# A minibinder against the Xcc1710-like domain of Thiolapillus brandeum

A tryptophan on a short strand is the landmark of this surface, joined by a helix and a proline-bearing loop. The target is an Xcc1710-like domain-containing protein from Thiolapillus brandeum, and the binder is a helical design of 67 residues. All structures and binding effects here come from a prediction model, and none from the bench.

Target sequence: MKFAQDHINSKYVIEACEPGRIQVASQIFSHNMLIMPERLLQPWEVTSMDELSTRQLHALATHEPDVIILGTGQHQVFPHPSLFKPLMQAGIGWEVMPTDAACRTYNILHGEDRRVLAALIL

Starting binder: QLEKYIYLRIQKFYIALFKLKKNGASREEREKLLKEFREEFKKYLEEYPEEFKKILKQFKEVFEEDQ

Computed backbone of the complex, before any changes:
Amino acid sequence: MKFAQDHINSKYVIEACEPGRIQVASQIFSHNMLIMPERLLQPWEVTSMDELSTRQLHALATHEPDVIILGTGQHQVFPHPSLFKPLMQAGIGWEVMPTDAACRTYNILHGEDRRVLAALIL
Amino acid sequence: QLEKYIYLRIQKFYIALFKLKKNGASREEREKLLKEFREEFKKYLEEYPEEFKKILKQFKEVFEEDQ
Repeated sequence: MKFAQDHINSKYVIEACEPGRIQVASQIFSHNMLIMPERLLQPWEVTSMDELSTRQLHALATHEPDVIILGTGQHQVFPHPSLFKPLMQAGIGWEVMPTDAACRTYNILHGEDRRVLAALIL
Repeated sequence: QLEKYIYLRIQKFYIALFKLKKNGASREEREKLLKEFREEFKKYLEEYPEEFKKILKQFKEVFEEDQ
């Protein structure tokens, strides 16, 4: 599915999101990644939801986003809430959803000038 | 699925609660939030007590107490 690119001052908009593939900045990536309006961080060391740890979420918090959108892959996952303790302690909101929904949510929040970080498992 | 829905509603409550704390919200603002979720959580406790209690306990232990 391909998203229309916005003309506003966004640097990194998610242009397309398909199973195992994401298009950003006119490039196609096949690995997990972190996306912020002004920064593209790839590859993300996390390979699956089963390997995601509080230490890795703490690392995401160091980018100081207002909200983190966690894309869990093709299926919704419901982690134990202790996983998100570092985000709560940092005062950072988060949402968990399948990656295709995460891509759409990231673009919406970015278009609203929110400091959003998308952490995507493809 | 019902467990997924209950999880997301409890999560939404705690995210809202932490945002009020971050913004320096008054006791009255925090009590208004509790009232908004009170009837919904009461239903879960009556209709799905084991699932609700398990999920709620997990969130409370992580987010309401100094651990």

Every mutation is in the binder, and each mutant is built on the running best. At first that is the starting design, which the model cannot place on the target with confidence.

## Binder helices 1 and 3

Introduced into the binder, Q11N+F63M gives a predicted affinity that is compromised. It shortens an amide in helix 1 and trades a ring for a flexible chain in helix 3. Neither design docks reliably, so contacts cannot explain the loss.

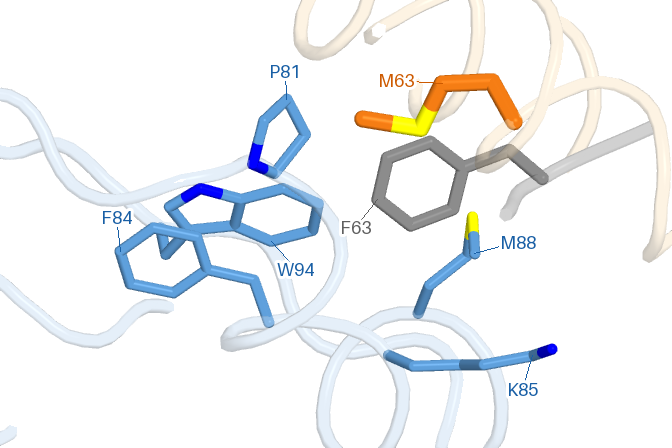
F63M near target P81, K85, M88 and W94, with the old side chain gray, the new one orange and target residues blue. Dashes in these pictures mark polar contacts in a single prediction; the text counts only contacts that most of the models share.

The predicted binding outcome for L8A+I15L, compared with the running best, is about a wash. Trimming one aliphatic side chain in helix 1 and reshaping another leaves the placement uncertain. The starting design stays.

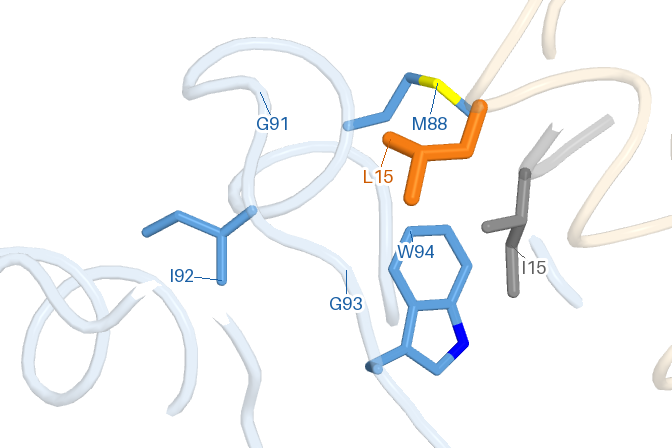
I15L near target M88, G91 and W94.

K4R+Y7R+Q58M greatly improves predicted binding, and a well-defined complex appears. In helix 1, R4 lies against target F78 and M97, while R7 rests on F78 and hydrogen-bonds to the P79 backbone. In helix 3, M58 covers target P81. Arginine can both lie along an aromatic ring and donate to a carbonyl, and methionine suits proline's nonpolar ring. No mutation can be credited alone, and all three enter the running best.

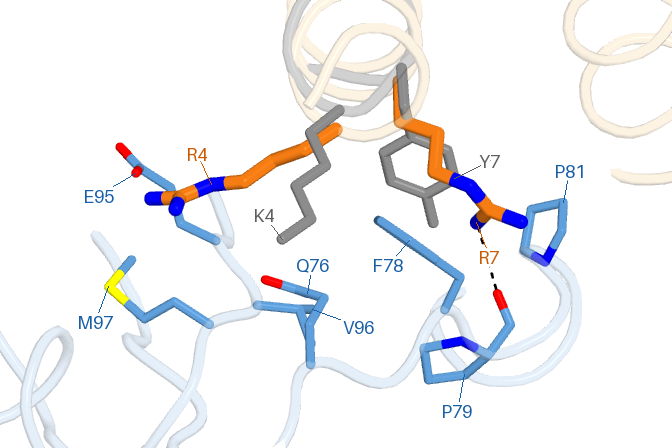
Y7R and K4R near target F78, P79 and M97, with the old binder laid onto the new pose.

## The target's W94 strand and F78 loop

Should the binder carry Q11N+F18L, its predicted affinity will fall sharply. Q11 lies against target W94 and hydrogen-bonds to both its backbone and its side chain, while F18 covers target M88 and Q89. The mutant has no dependable placement, perhaps because asparagine falls short of the strand or leucine covers less of the helix.

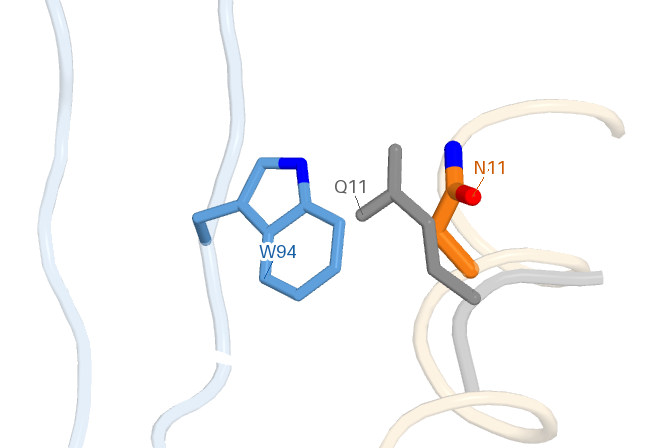
Q11N beside target W94, with the mutant laid onto the earlier design's pose.

In the R7Q+D66Q mutant, the modelled bond with the target is far weaker than in the running best. R7 engages target F78 and P79, and D66 in helix 3 forms a salt bridge with target K85. Glutamine removes the charge at both positions, and the docking becomes uncertain. Either change could be responsible.

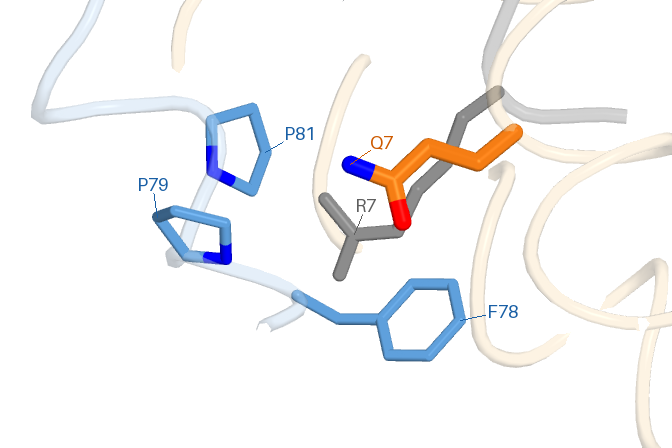
R7Q near target F78, P79 and P81.

E3F+Q11L+D66Q appears to impair predicted binding severely. E3, which leans on target F78, becomes a bulky ring, and position 66 again loses the charge that pairs with target K85. Leucine at 11 cannot hydrogen-bond to target W94 through its side chain, a plausible cost, but no reliable complex remains to inspect.

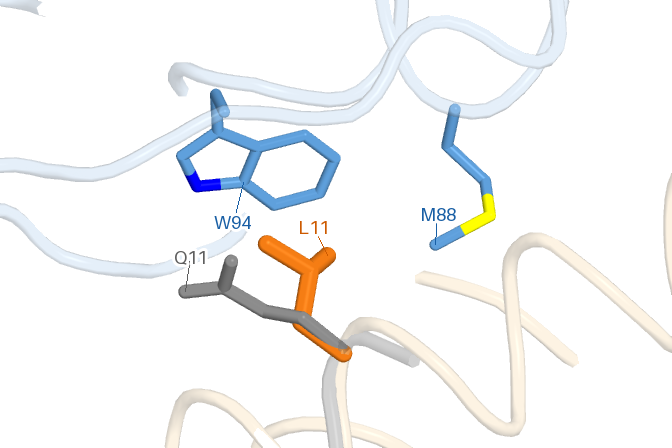
Q11L near target M88 and W94, with the mutant laid onto the earlier design's pose.

Introduced into the binder, R4S+V62E+D66S gives a computed affinity that is badly compromised, with no settled placement. Serine lacks R4's reach toward target F78 and M97, and cannot keep D66's salt bridge. V62 in helix 3 sits against target P81 and S82, where glutamate would probably press a charge onto the proline ring.

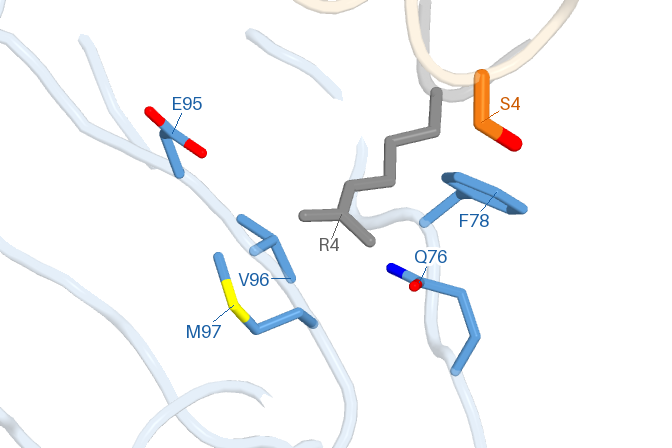
R4S near target F78, E95 and M97, with the mutant laid onto the earlier design's pose.

## From target P81 to G91 and E95

Against the running best, the predicted outcome for Y14V+F59S+F63W is a large loss. Y14 touches target M88, F59 touches P81, and F63 spans P81, K85, M88 and W94. Shrinking two aromatics and enlarging the third likely disrupts this largely nonpolar fit, and the model no longer finds a clear arrangement.

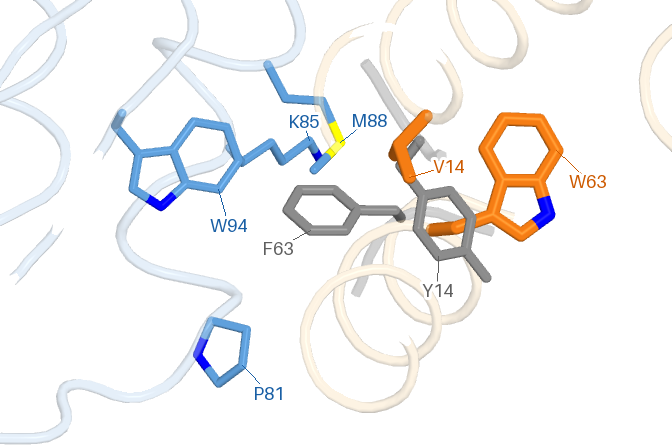
F63W and Y14V near target P81, K85, M88 and W94.

R7W+L8M greatly weakens predicted binding and leaves the docking unresolved. Tryptophan is aromatic like target F78, but its rigid ring may not reproduce R7's hydrogen bond to the P79 backbone. L8, which rests against target E95, loses its branched shape at the same time, so the cause stays open.

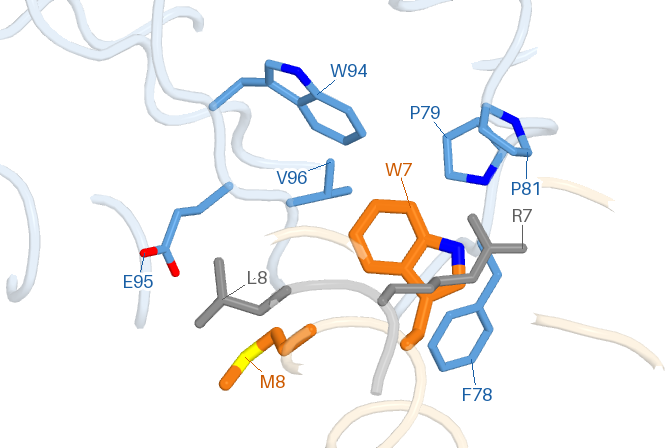
R7W and L8M near target F78, P79 and E95.

Should the binder carry K19G+K21M+D66S, its predicted affinity will rise. K19 in helix 1 had touched target G91 and hydrogen-bonded to its backbone, whereas G19 makes no lasting contact, and position 21 makes none before or after. S66 gives up the salt bridge and only grazes target K85 and Q89, so that bridge is dispensable here.

Elsewhere, binder F59 gains target M88 and W94, and V62 gains M88, while E3 slips off F78 and R4 off F78 and M97. Closer nonpolar packing by helix 3 may outweigh these losses. All three mutations carry forward.

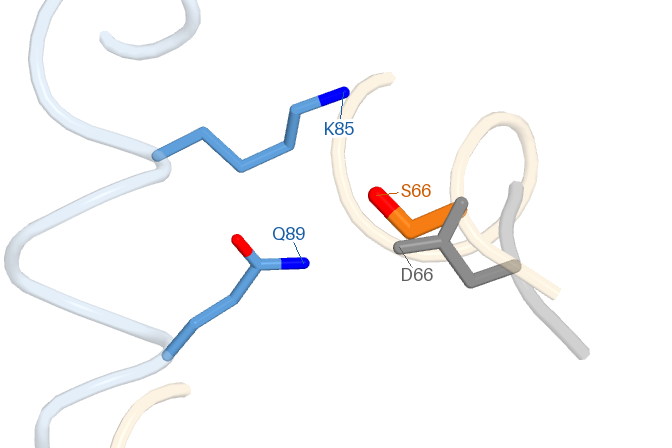
D66S near target K85 and Q89.

## The target's M88 and Q89

In the F18V+K22Q mutant, the bond with the target is predicted to be far weaker, and the placement is uncertain. F18 covers target M88 and Q89, whereas K22, a turn further along helix 1, only brushes Q89. Losing the broad ring is the likelier cause, though it is not tested alone.

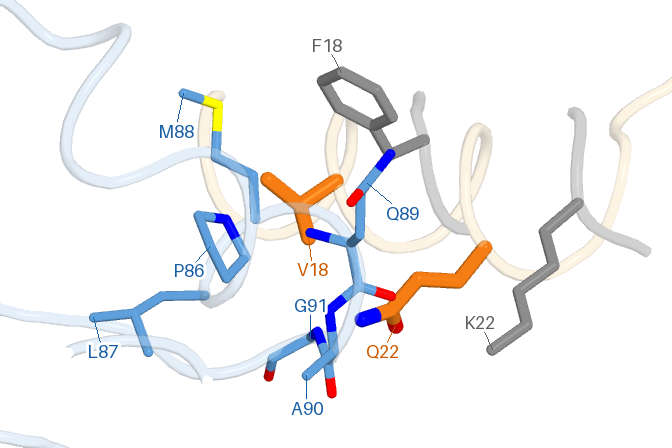
F18V and K22Q near target M88 and Q89, with the mutant laid onto the earlier design's pose.

L2S+K22M+F63Y appears to impair modelled binding heavily, leaving no trustworthy complex. In the current running best, neither L2 nor F63 holds a lasting target contact, and K22 merely skims target Q89. The contacts do not explain this result.

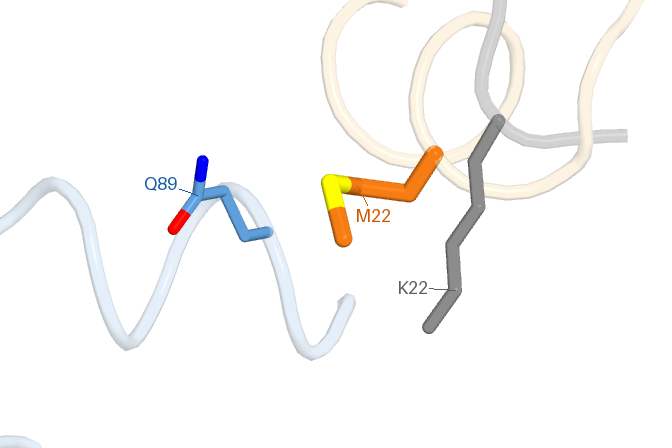
K22M beside target Q89, with the mutant laid onto the earlier design's pose.

Introduced into the binder, Q1S+L33A+F59Y gives a predicted affinity that is severely compromised. Position 1 at the terminus and position 33 in helix 2 stay clear of the target. Y59 keeps target P81 but loses F59's contacts with M88 and W94, although binder R4 regains target F78. The added hydroxyl may suit this nonpolar patch poorly, and L33A could also loosen the binder's fold.

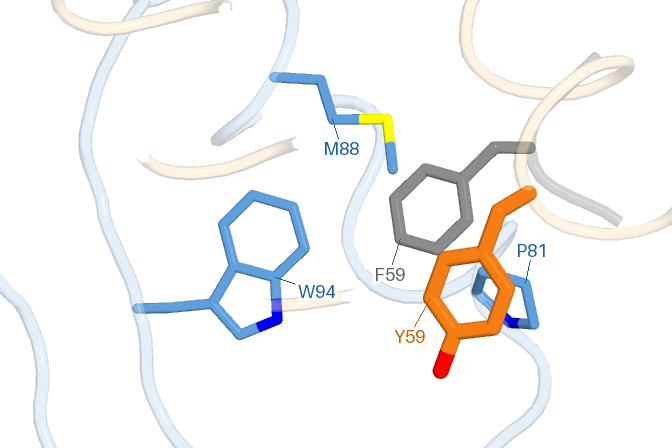
F59Y near target P81, M88 and W94.

## Binder helix 1 along the target strand

The computed outcome for R4W+I15F+V62F, relative to the running best, is a large loss. R4 now hydrogen-bonds to target Q76 and the V96 backbone. I15 fits among target M88, G91 and W94, and V62 among P81, S82, K85 and M88. Larger rings probably crowd these close fits, and the mutant cannot be placed reliably.

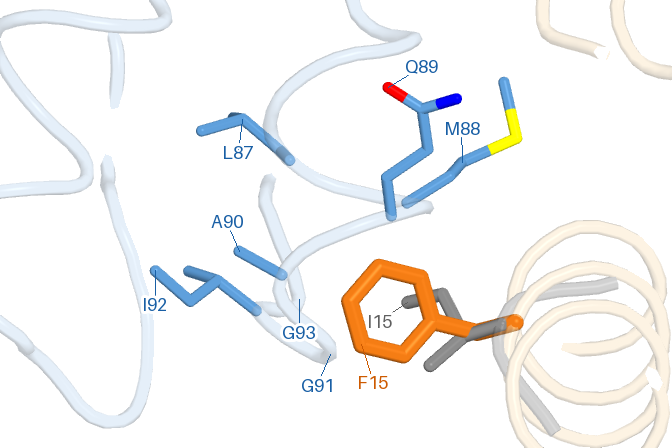
I15F near target M88, G91 and G93, with the mutant laid onto the earlier design's pose.

Q11F+F18K+K22Y greatly weakens predicted binding, and no clear docking survives. Phenylalanine cannot make Q11's hydrogen bond to the target W94 backbone, and lysine brings a charge to where F18 covers target M88 and Q89. Tyrosine adds bulk where K22 skims Q89. Any of these could contribute.

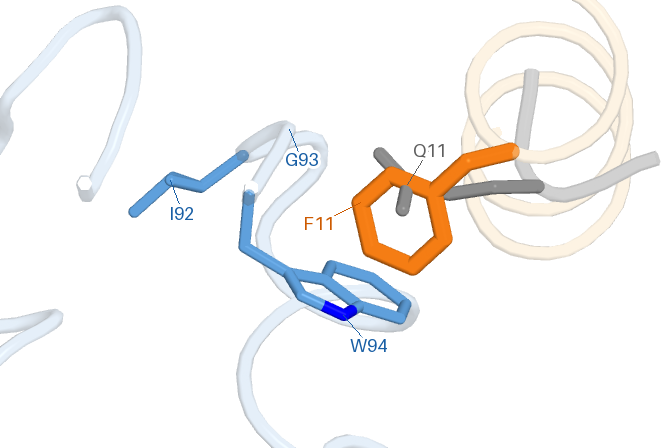
Q11F near target I92, G93 and W94, with the mutant laid onto the earlier design's pose.

Should the binder carry L8S+I15V+F18M, its predicted affinity will fall steeply. It docks in a different position: S8 loses L8's contact with target E95, and V15 loses I15's seat among M88, G91 and W94. M18 meets target P81, F84 and W94 instead of M88 and Q89. These side chains seem too slim, taken together, to hold helix 1 in register.

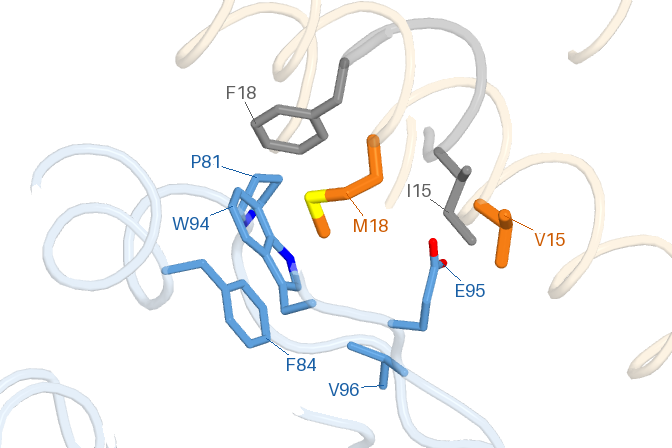
F18M and I15V near target P81, F84 and W94, with the old binder laid onto the new pose.

In the L8K+Q11H mutant, the modelled bond with the target is far weaker than in the running best. Lysine might be expected to pair with target E95, where L8 rests, but no convincing complex forms. Histidine can hydrogen-bond, yet its ring may not reach the target W94 backbone as glutamine does.

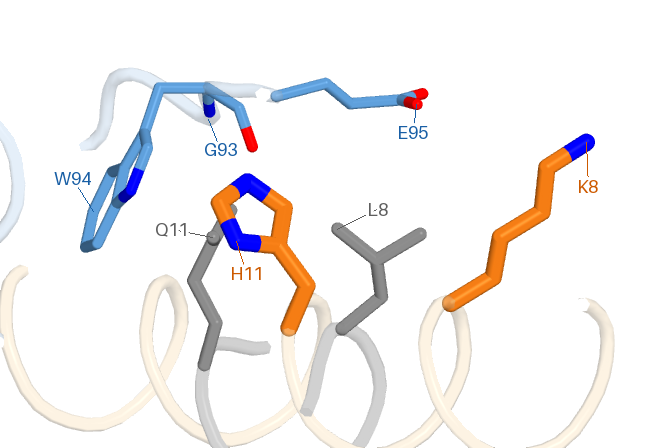
Q11H and L8K near target W94 and E95, with the mutant laid onto the earlier design's pose.

Q1S+Y5L appears to improve predicted binding. S1 just brushes target F78, where Q1 had no lasting contact, and position 5 in helix 1 stays off the target. Binder E3 and R4 return to F78, and R7 regains its hydrogen bond to the target P79 backbone. The effect seems indirect, perhaps a better seating of the start of the helix. Both mutations are kept.

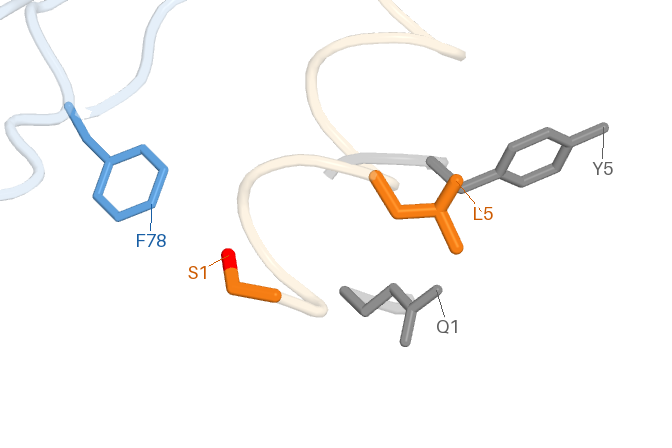
Q1S and Y5L near target F78.

## What the target wants

The best design overall carries Q1S+K4R+Y5L+Y7R+K19G+K21M+Q58M+D66S. It is predicted to bind far better than the start, with a confidently modelled interface.

Final binder: SLERLIRLRIQKFYIALFGLMKNGASREEREKLLKEFREEFKKYLEEYPEEFKKILKMFKEVFEESQ

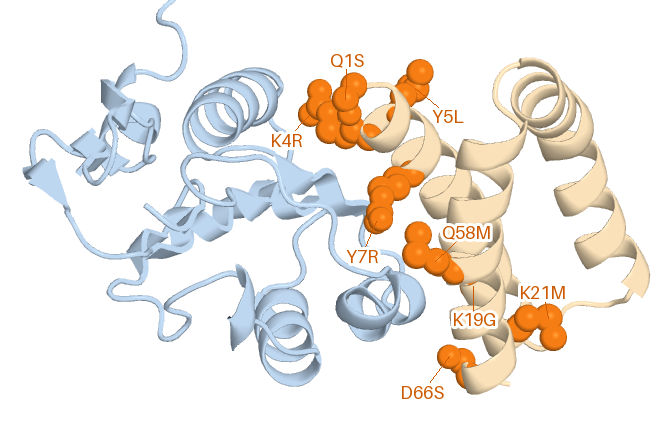
The final complex, with the target pale blue, the binder pale orange and side chains that differ from the start as orange spheres.

The predictions favor a two-helix grip, although mutations always come in groups, so each positional preference is an inference. Helix 1 wants long side chains around target F78: E3, R4, which also forms a salt bridge with target E95, and R7, which hydrogen-bonds to the P79 backbone. L8 adds nonpolar contact with target E95. Position 11 favors glutamine for the target W94 backbone, as every mutant replacing it fares worse. Position 15 suits a medium aliphatic among target M88, G91 and W94, and position 18 a phenyl ring over M88 and Q89.

Helix 3 wants nonpolar side chains around target P81: a flexible M58 that also reaches H80, an aromatic F59 that extends to M88 and W94, and a compact V62 against S82 and K85. The salt bridge from binder position 66 can be spared.

The predictions argue against polar groups at binder positions 18, 59 and 62, bulky rings at 15 and 62, replacing either arginine, and trimming the nonpolar face of helix 1.